The target is Replication-relaxation, from Thomasclavelia.

Target sequence: MGNHNRPKIDQDDIELMKKIGRHNFVDMIYVYRFYKVNCKKRTVNDRINQLANYNYLNVIKTFIPPEYTATQETVYKIISLGSRGIELMKNLGENIESNLGALKNASSYRMYHQAQVSTVCDQLELSFKESSSKYEVAQILNEKEAFLEEVSNMPDAIILFRPKSEYITNNREMYIVVFVELERSYASFKRVKSKMLGYENAIKDKVYVKKIGLPIIDQRVLFVSQTDGQFQTIKDKIVETDYDGIGVLMAKYSEVCNNPTDRIYINPKNNNNYKLLSNLENQ

Starting minibinder sequence: MNIIELHNEILELGPENFPLEELKKEYKKELENNKDVDDIVMDLIFIAVYLLDYEEKRQEVIDFIYEILKEYGREDEIESVDEYIELMLKEAEQ

This is the structural model for those sequences.
């Protein structure tokens, strides 16, 4: 059924849909942060609704996450690709096939969790690109791509950093891996311990190096928490695991989103602040 | 119905008319379909926080969480769930 009022898709729309196809889910906070940032929120809202009305996007309503607090609103919006968005991305040669099952079967919490991981990853990518850091993001692996089968750990994402071209030495790129863990769940000690043991074994046996197939020279696990209370709860449990042989950093979600290249990352064993890619002593 | 349709129905009915039995039915179907128990528990926690002013109904959802954790041999996580819910309720109340 043809419609002469079908929206004209501009380059910003294409870039947004590519990002959503890579991430599966984003929220409206992500949209305001990375899409048409010079436009008023009302203009952005109207455009998102128009794209949804024509099936380029899906707008999914669910419960407001508790940490967005103090509002009278009970509705939270998650954005995914609609059927026309999927078709467009495939026609442009975007590889979204590994994510299609997740689009169909995700729980409400999974969509929310993925949306926040998407924001963390893309903010890190943007901020490192724009900063004076000698590193840039080379690649982001989503949850399915990041799965460490040998140790049964599923990082929320893996971010690969490489030196910017002006800092490359010895004619070889050298990568630093960041395993992202956005910890928003009730995280029992037993579950935290299991995860830390998995990372200990993965690092000891270099499981991620074989999987990724790039010259990786360093790694760390980044735990991201939403609030001060969540941060402290997870930190206490991580320290209690008495982990060894892992570079661990912790940060609050808001700090990662606003100041990701600064010394906002805390080593839970010594409580010192670091930059994300600082040399870390094993603690 | 699917979980998103359930959530829309809950939001439309409001907490006064909270459909507990339908909630339990649909989430039990998710568990039967091998959906991640952690994700299901977290969905239910968000719903419990939505019921922050309706203590009796909130406790019914929390009791359902306990039932699920016991069924899956995860009873030792109940204290962590209680601590997390208390934290989330504080954050929701500003």
């Amino acid at each position: 059924m043809g419609n002469h009022n079908r929206p004209k898709i501009d380059q910003d729309d294409i870039e947004l849909m590519k990002k959503i196809g890579r991430h599966n889910f984003v929220d409206m906070i992500y949209v305001y942060r990375f899409y048409k940032v010079n436009c008023k929120k009302r203009t952005v809202n109207d455009r998102i609704n128009q794209l949804a009305n024509y099936n380029y996007l899906n707008v999914i309503k669910t419960f407001i996450p508790p940490e967005y607090t103090a509002t009278q609103e009970t509705v939270y919006k998650i954005i995914s690709l609609g059927s026309r968005g999927i078709e467009l991305m495939k026609n442009l040669g975007e590889n979204i096939e590994s994510n299609l099952g997740a689009l169909k079967n995700a729980s409400s919490y999974r969509m929310y969790h993925q949306a926040q991981v998407s924001t963390v990853c893309d903010q890190l990518e943007l901020s490192f690109k724009e900063s004076s850091s000698k590193y840039e993001v080379a690649q982001i692996l989503n949850e399915k791509e990041a799965f460490l089968e040998e140790v049964s750990n599923m990082p929320d994402a893996i971010i690969l950093f490489r030196p910017k071209s002006e800092y490359i030495t010895n004619n070889r790129e050298m990568y630093i891996v960041v395993f992202v863990e956005l910890e928003r769940s009730y995280a029992s000690f037993k579950r935290v311990k299991s995860k830390m043991l998995g990372y200990e074994n993965a690092i000891k046996d270099k499981v991620y190096v074989k999987k990724i197939g790039l010259p990786i020279i360093d790694q760390r696990v980044l735990f991201v928490s939403q609030t001060d209370g969540q941060f402290q709860t997870i930190k206490d449990k991580i320290v209690e695991t008495d982990y060894d042989g892992i570079g661990v950093l912790m940060a609050k979600y808001s700090e990662v989103c606003n100041n990701p290249t600064d010394r906002i990352y805390i080593n839970p064993k010594n409580n010192n602040n670091y930059k994300l890619l600082s040399n870390l002593e094993n603690q | 119905m699917n979980i998103i349709e359930l959530h829309n129905e809950i939001l439309e009915l409001g907490p006064e008319n909270f459909p507990l039995e339908e909630l339990k039915k649909e989430y039990k179907k998710e568990l039967e379909n091998n959906k991640d128990v952690d994700d299901i528990v977290m969905d239910l926690i968000f719903i419990a926080v939505y019921l922050l002013d309706y203590e009796e109904k909130r406790q019914e959802v929390i009791d359902f969480i306990y039932e699920i954790l016991k069924e899956y041999g995860r009873e030792d996580e109940i204290e962590s769930v209680d601590e997390y819910i208390e934290l989330m309720l504080k954050e929701a109340e500003q």

All structures and outcomes here are computed rather than measured, with binding judged by how a model scores the interface.

What happens when the binder takes L11A in helix 1 and F46R in helix 3? The variant is inferior by the score. Ala11 loses leucine's contacts with the target's Thr62 and Phe63. Arg46 reaches target Phe63 and Ser108 but gives up Pro65, Pro66 and Tyr112. Lost nonpolar packing is a plausible cause, at either site or both.

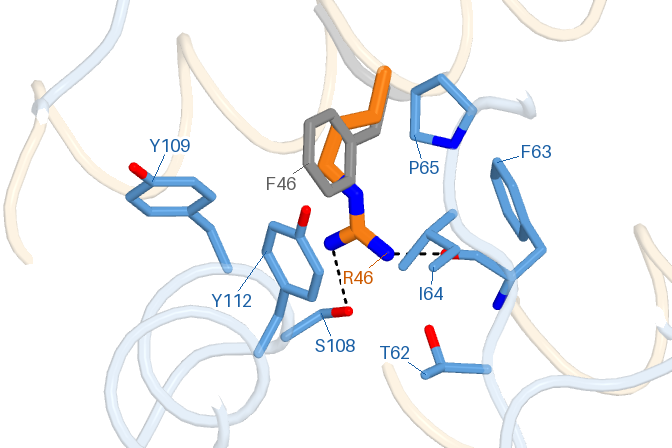
F46R near target Phe63, Ser108 and Tyr109, with the old side chain gray, the new one orange and target residues blue. Only one of the repeated predictions is pictured each time, with dashes for its possible hydrogen bonds; the text goes by what most predictions agree on, which may be fewer bonds.

How does S80D, in helix 5, compare with the starting design? The two are about level, so the parent stays. Asp80 keeps serine's contact with target Ser188, touches Tyr186 and forms a salt bridge to Lys237. The cost of pulling charges out of water may offset the new pairing.

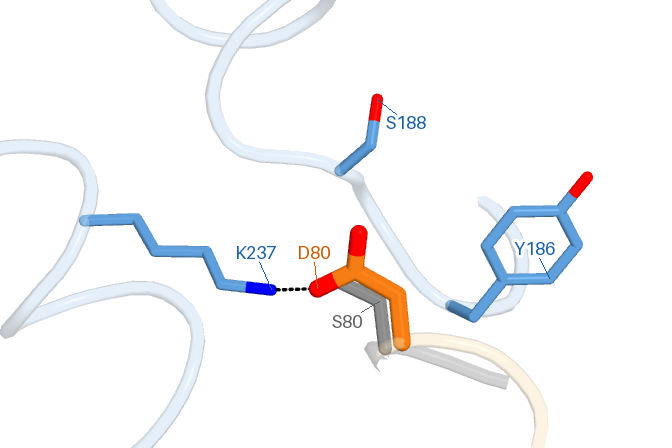
S80D with target Tyr186, Ser188 and Lys237.

What does H7N do in helix 1? It is predicted to stabilize the complex, and this variant becomes the parent. Like histidine, Asn7 lies against the target's Phe63, but its hydrogen bond goes to Ser108 instead of Thr62. The compact amide may fit this polar spot better than a ring.

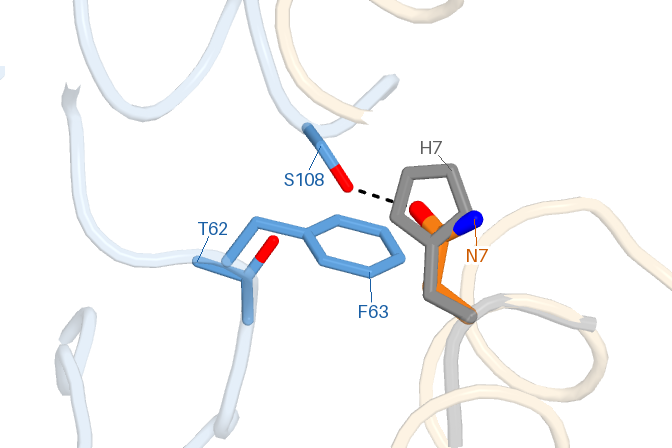
H7N among target Thr62, Phe63 and Ser108.

Where do N8E in helix 1 and M88S in helix 5 lead? The result is superior by the score, and both mutations are carried forward. Binder position 8 only grazes the target before and after. Ser88 stays against target Pro66 but leaves Gln230, while the binder's Glu91 gains contact with target Pro66 and Glu67. A smaller residue may let the helix end settle, though neither mutation is tested alone.

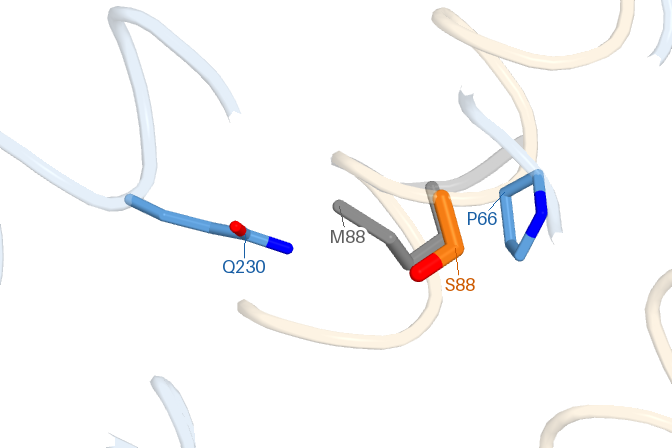
M88S beside target Pro66 and Gln230.

What if L11A is combined with K35Q in a loop and A92K in helix 5? Together they are predicted to destabilize the complex and are dropped. Ala11 still touches target Thr62 and Phe63, though with less nonpolar surface to offer. Gln35 keeps a hydrogen bond to the target backbone at Asn105 but loses the one at Ala106, and Lys92 trades target Thr69 for Pro66. Any of these could contribute.

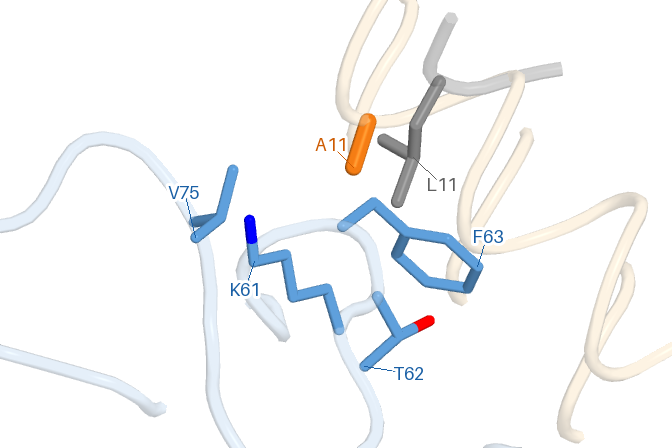
L11A near target Lys61, Thr62 and Phe63.

How does the binder respond to L11S with D43P, in helix 3? This variant is far inferior to the parent by the score. The parent's Asp43 hydrogen bonds to target Ser107 and the backbone of Ser108 and Tyr109. Proline cannot make those bonds and tends to disrupt helices. The binder docks differently, with Ser11 now at target Thr227, suggesting that the original anchoring has been lost.

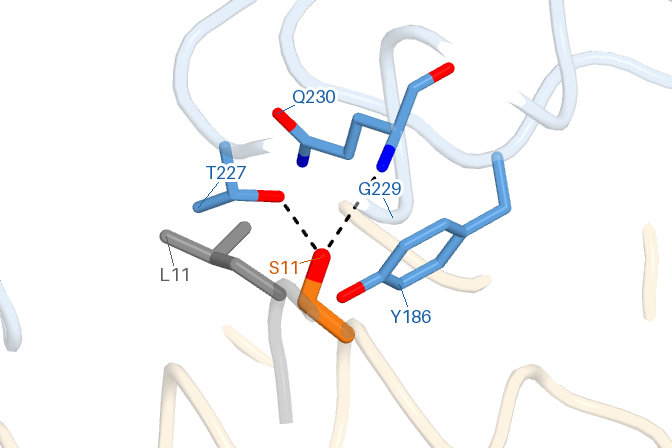
L11S, with the old binder laid onto the new pose near target Thr227, Gly229 and Gln230.

What comes of the loop mutation N34G together with F46M and S80D? The trio is predicted to stabilize the complex and gives the new parent. Binder position 34 has no lasting target contact in either form. Met46 keeps the target's Tyr109 and Tyr112 while releasing Pro65 and Pro66, and Asp80 again pairs with target Lys237. S80D was neutral in an earlier parent, so a flexible methionine or a freer loop may matter, but the credit cannot be assigned.

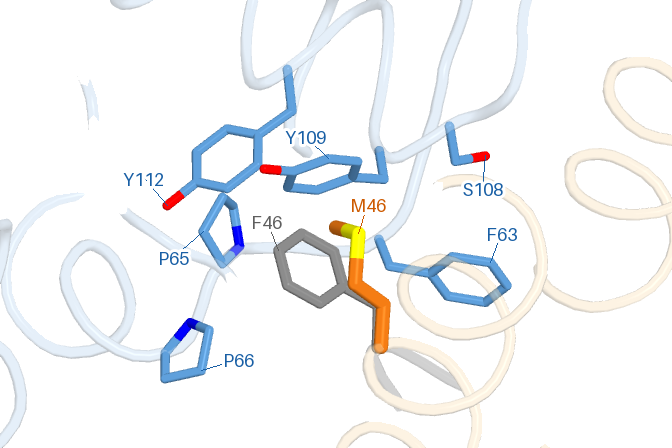
F46M with target Pro65, Pro66, Tyr109 and Tyr112.

And if D39T, in helix 3, accompanies D80M? A large destabilization is predicted, and the parent stands. In the parent, Asp39 and Asp80 form salt bridges with the target's Arg110 and Lys237, respectively. Removing both charges may be the cause, but the model cannot place this variant reliably, so its contacts are unknown.

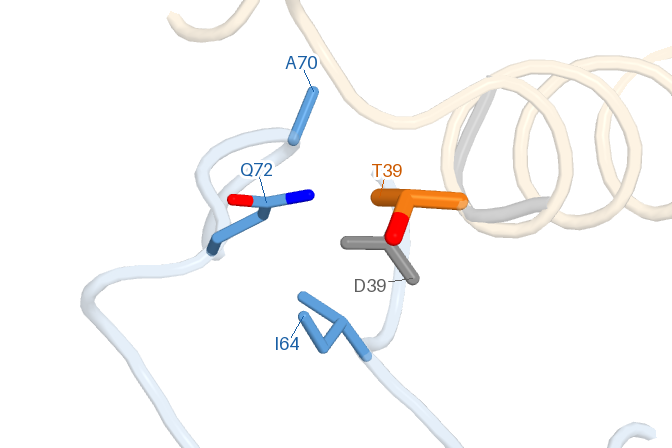
D39T, with the old binder overlaid on the new pose near target Ile64, Ala70 and Gln72.

How do L11Y and D43N fare? By the score, they are far inferior to the parent. Tyr11 leaves the target's Lys61, Thr62 and Phe63 for Thr74 and Val75. Asn43 retains the bonds to the target backbone but loses the one to Ser107. Tyrosine may be too bulky, and a neutral amide may suit this site less than a carboxylate, though the effects are not separated.

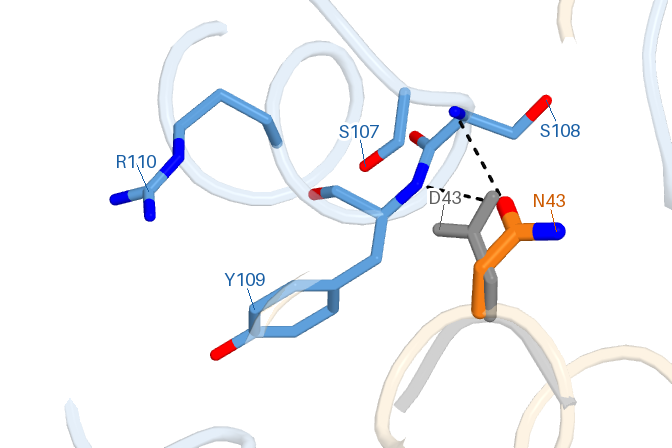
D43N beside target Ser107, Ser108 and Tyr109.

What is the effect of I10R, in helix 1, with K35H? The pair is predicted to destabilize the complex and is not kept. The binder's Ile10 rests on target Phe63, whereas Arg10 finds no steady partner. His35 bonds to the target backbone at Asn105 but no longer at Ala106. Both the nonpolar contact and lysine's long reach may be missed.

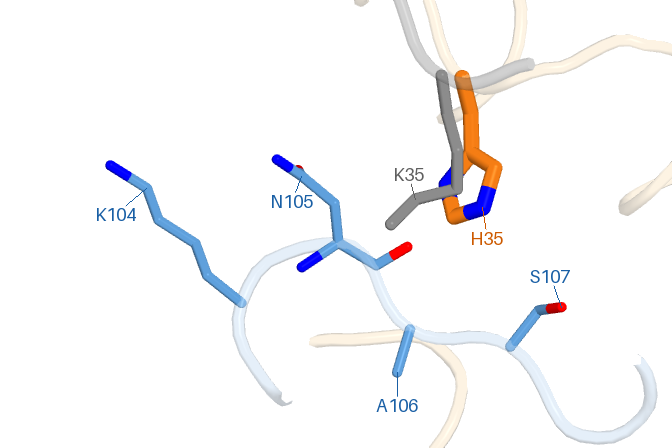
K35H near target Asn105 and Ala106.

What follows when Y84F removes a hydroxyl from helix 5? The score is essentially unchanged, and the parent keeps Tyr84. Phe84 loses the hydrogen bond to the backbone of target Arg184 but still covers Ser185, Tyr186 and Gln230. The ring may matter more than the hydroxyl, or a new salt bridge from binder Asp38 to target Arg184 may compensate.

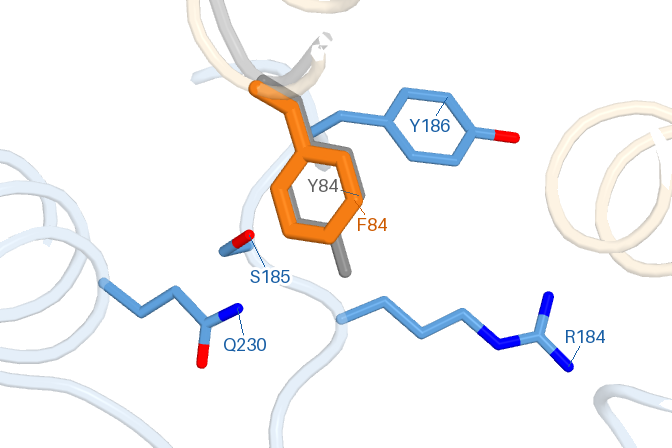
Y84F with target Arg184, Ser185, Tyr186 and Gln230.

How does D43L perform alongside E77A and A92K, both in helix 5? The variant scores as inferior and is set aside. Leu43 touches target Ser108 and Tyr109, but its side chain cannot supply aspartate's hydrogen bonds. Ala77 retains contact with target Tyr186, while Lys92 only brushes the region around target Pro66. The lost bonds are a likely, though unisolated, cause.

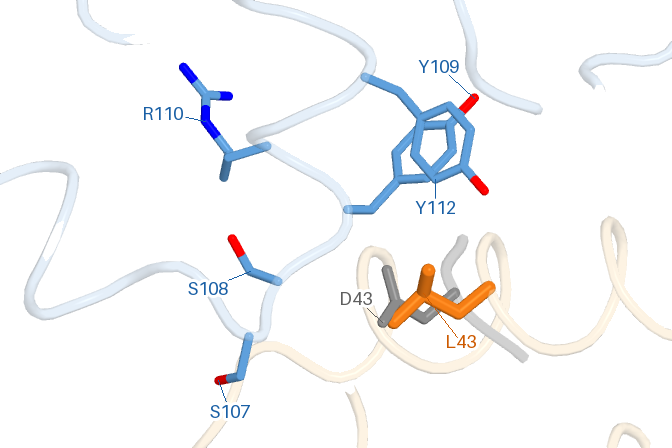
D43L among target Ser107, Ser108 and Tyr109.

What about K35E and A92K with the reversion M46F? The model predicts a less stable complex, so the parent is retained. Glu35 loses lysine's bonds to the target backbone at Asn105 and Ala106. Phe46 regains target Pro65 and Pro66, and Lys92 bonds to the backbone of that Pro65, yet added contacts do not ensure a gain. The charge reversal may be costly, although the other mutations could share the blame.

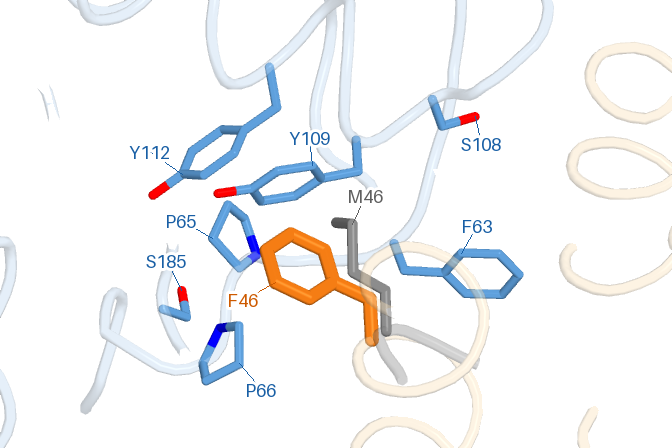
M46F near target Pro65, Pro66, Tyr109 and Tyr112.

What does N7I do on its own? It is predicted to destabilize the complex greatly. Ile7 sits against the target's Thr62, Phe63 and Ser108 but cannot hydrogen bond to that serine. Nearby, binder Ile3 and Ile4 lose contact with target Ser107, and Ile4 also leaves target Met111. Asparagine's shape and polarity probably help seat the start of helix 1.

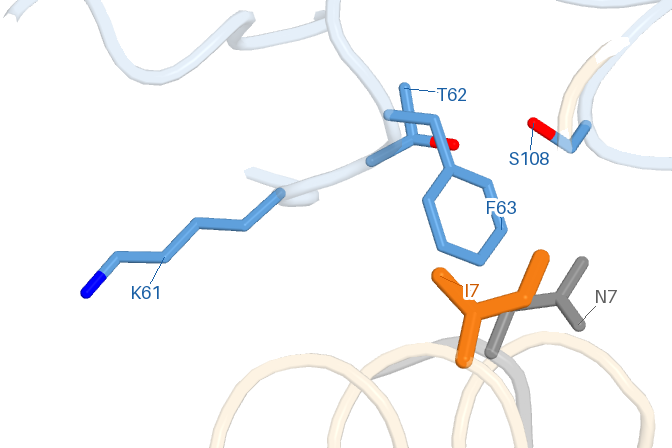
N7I with target Thr62, Phe63 and Ser108.

The best design carries H7N, N8E, N34G, F46M, S80D and M88S. It is far superior to the start by the score, and its interface is predicted with confidence.

Final sequence: MNIIELNEEILELGPENFPLEELKKEYKKELENGKDVDDIVMDLIMIAVYLLDYEEKRQEVIDFIYEILKEYGREDEIEDVDEYIELSLKEAEQ

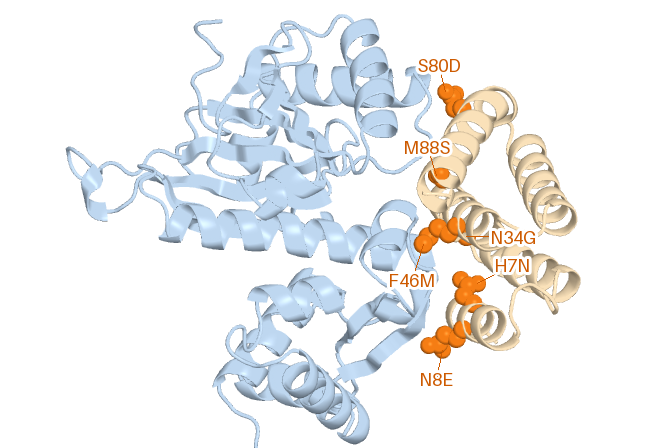
The final complex, with the target pale blue, the binder pale orange and side chains that differ from the start as orange spheres.

Against this target, the predictions favor nonpolar packing bordered by well-placed polar groups. The binder's aliphatic Ile10, Leu11 and Ile47 join Tyr50 around target Phe63. Binder Met46 meets target Tyr109 and Tyr112, while binder Val41, Met42, Ile45, Val81 and an aromatic ring at 84 gather around target Tyr186.

Among the binder's polar residues, Asn7, bonded to target Ser108, has the clearest support. The predictions also favor Asp43 for the target's Ser107 to Tyr109 stretch, Lys35 for its backbone at Asn105 and Ala106, and acids at binder positions 39 and 80 facing its Arg110 and Lys237, although Asp80 alone brings no gain. They argue against isoleucine at binder position 7 and, on the evidence of combined mutations, against replacing Leu11, Lys35 or Asp43, placing arginine at 10 or lysine at 92, or removing both of those acids together.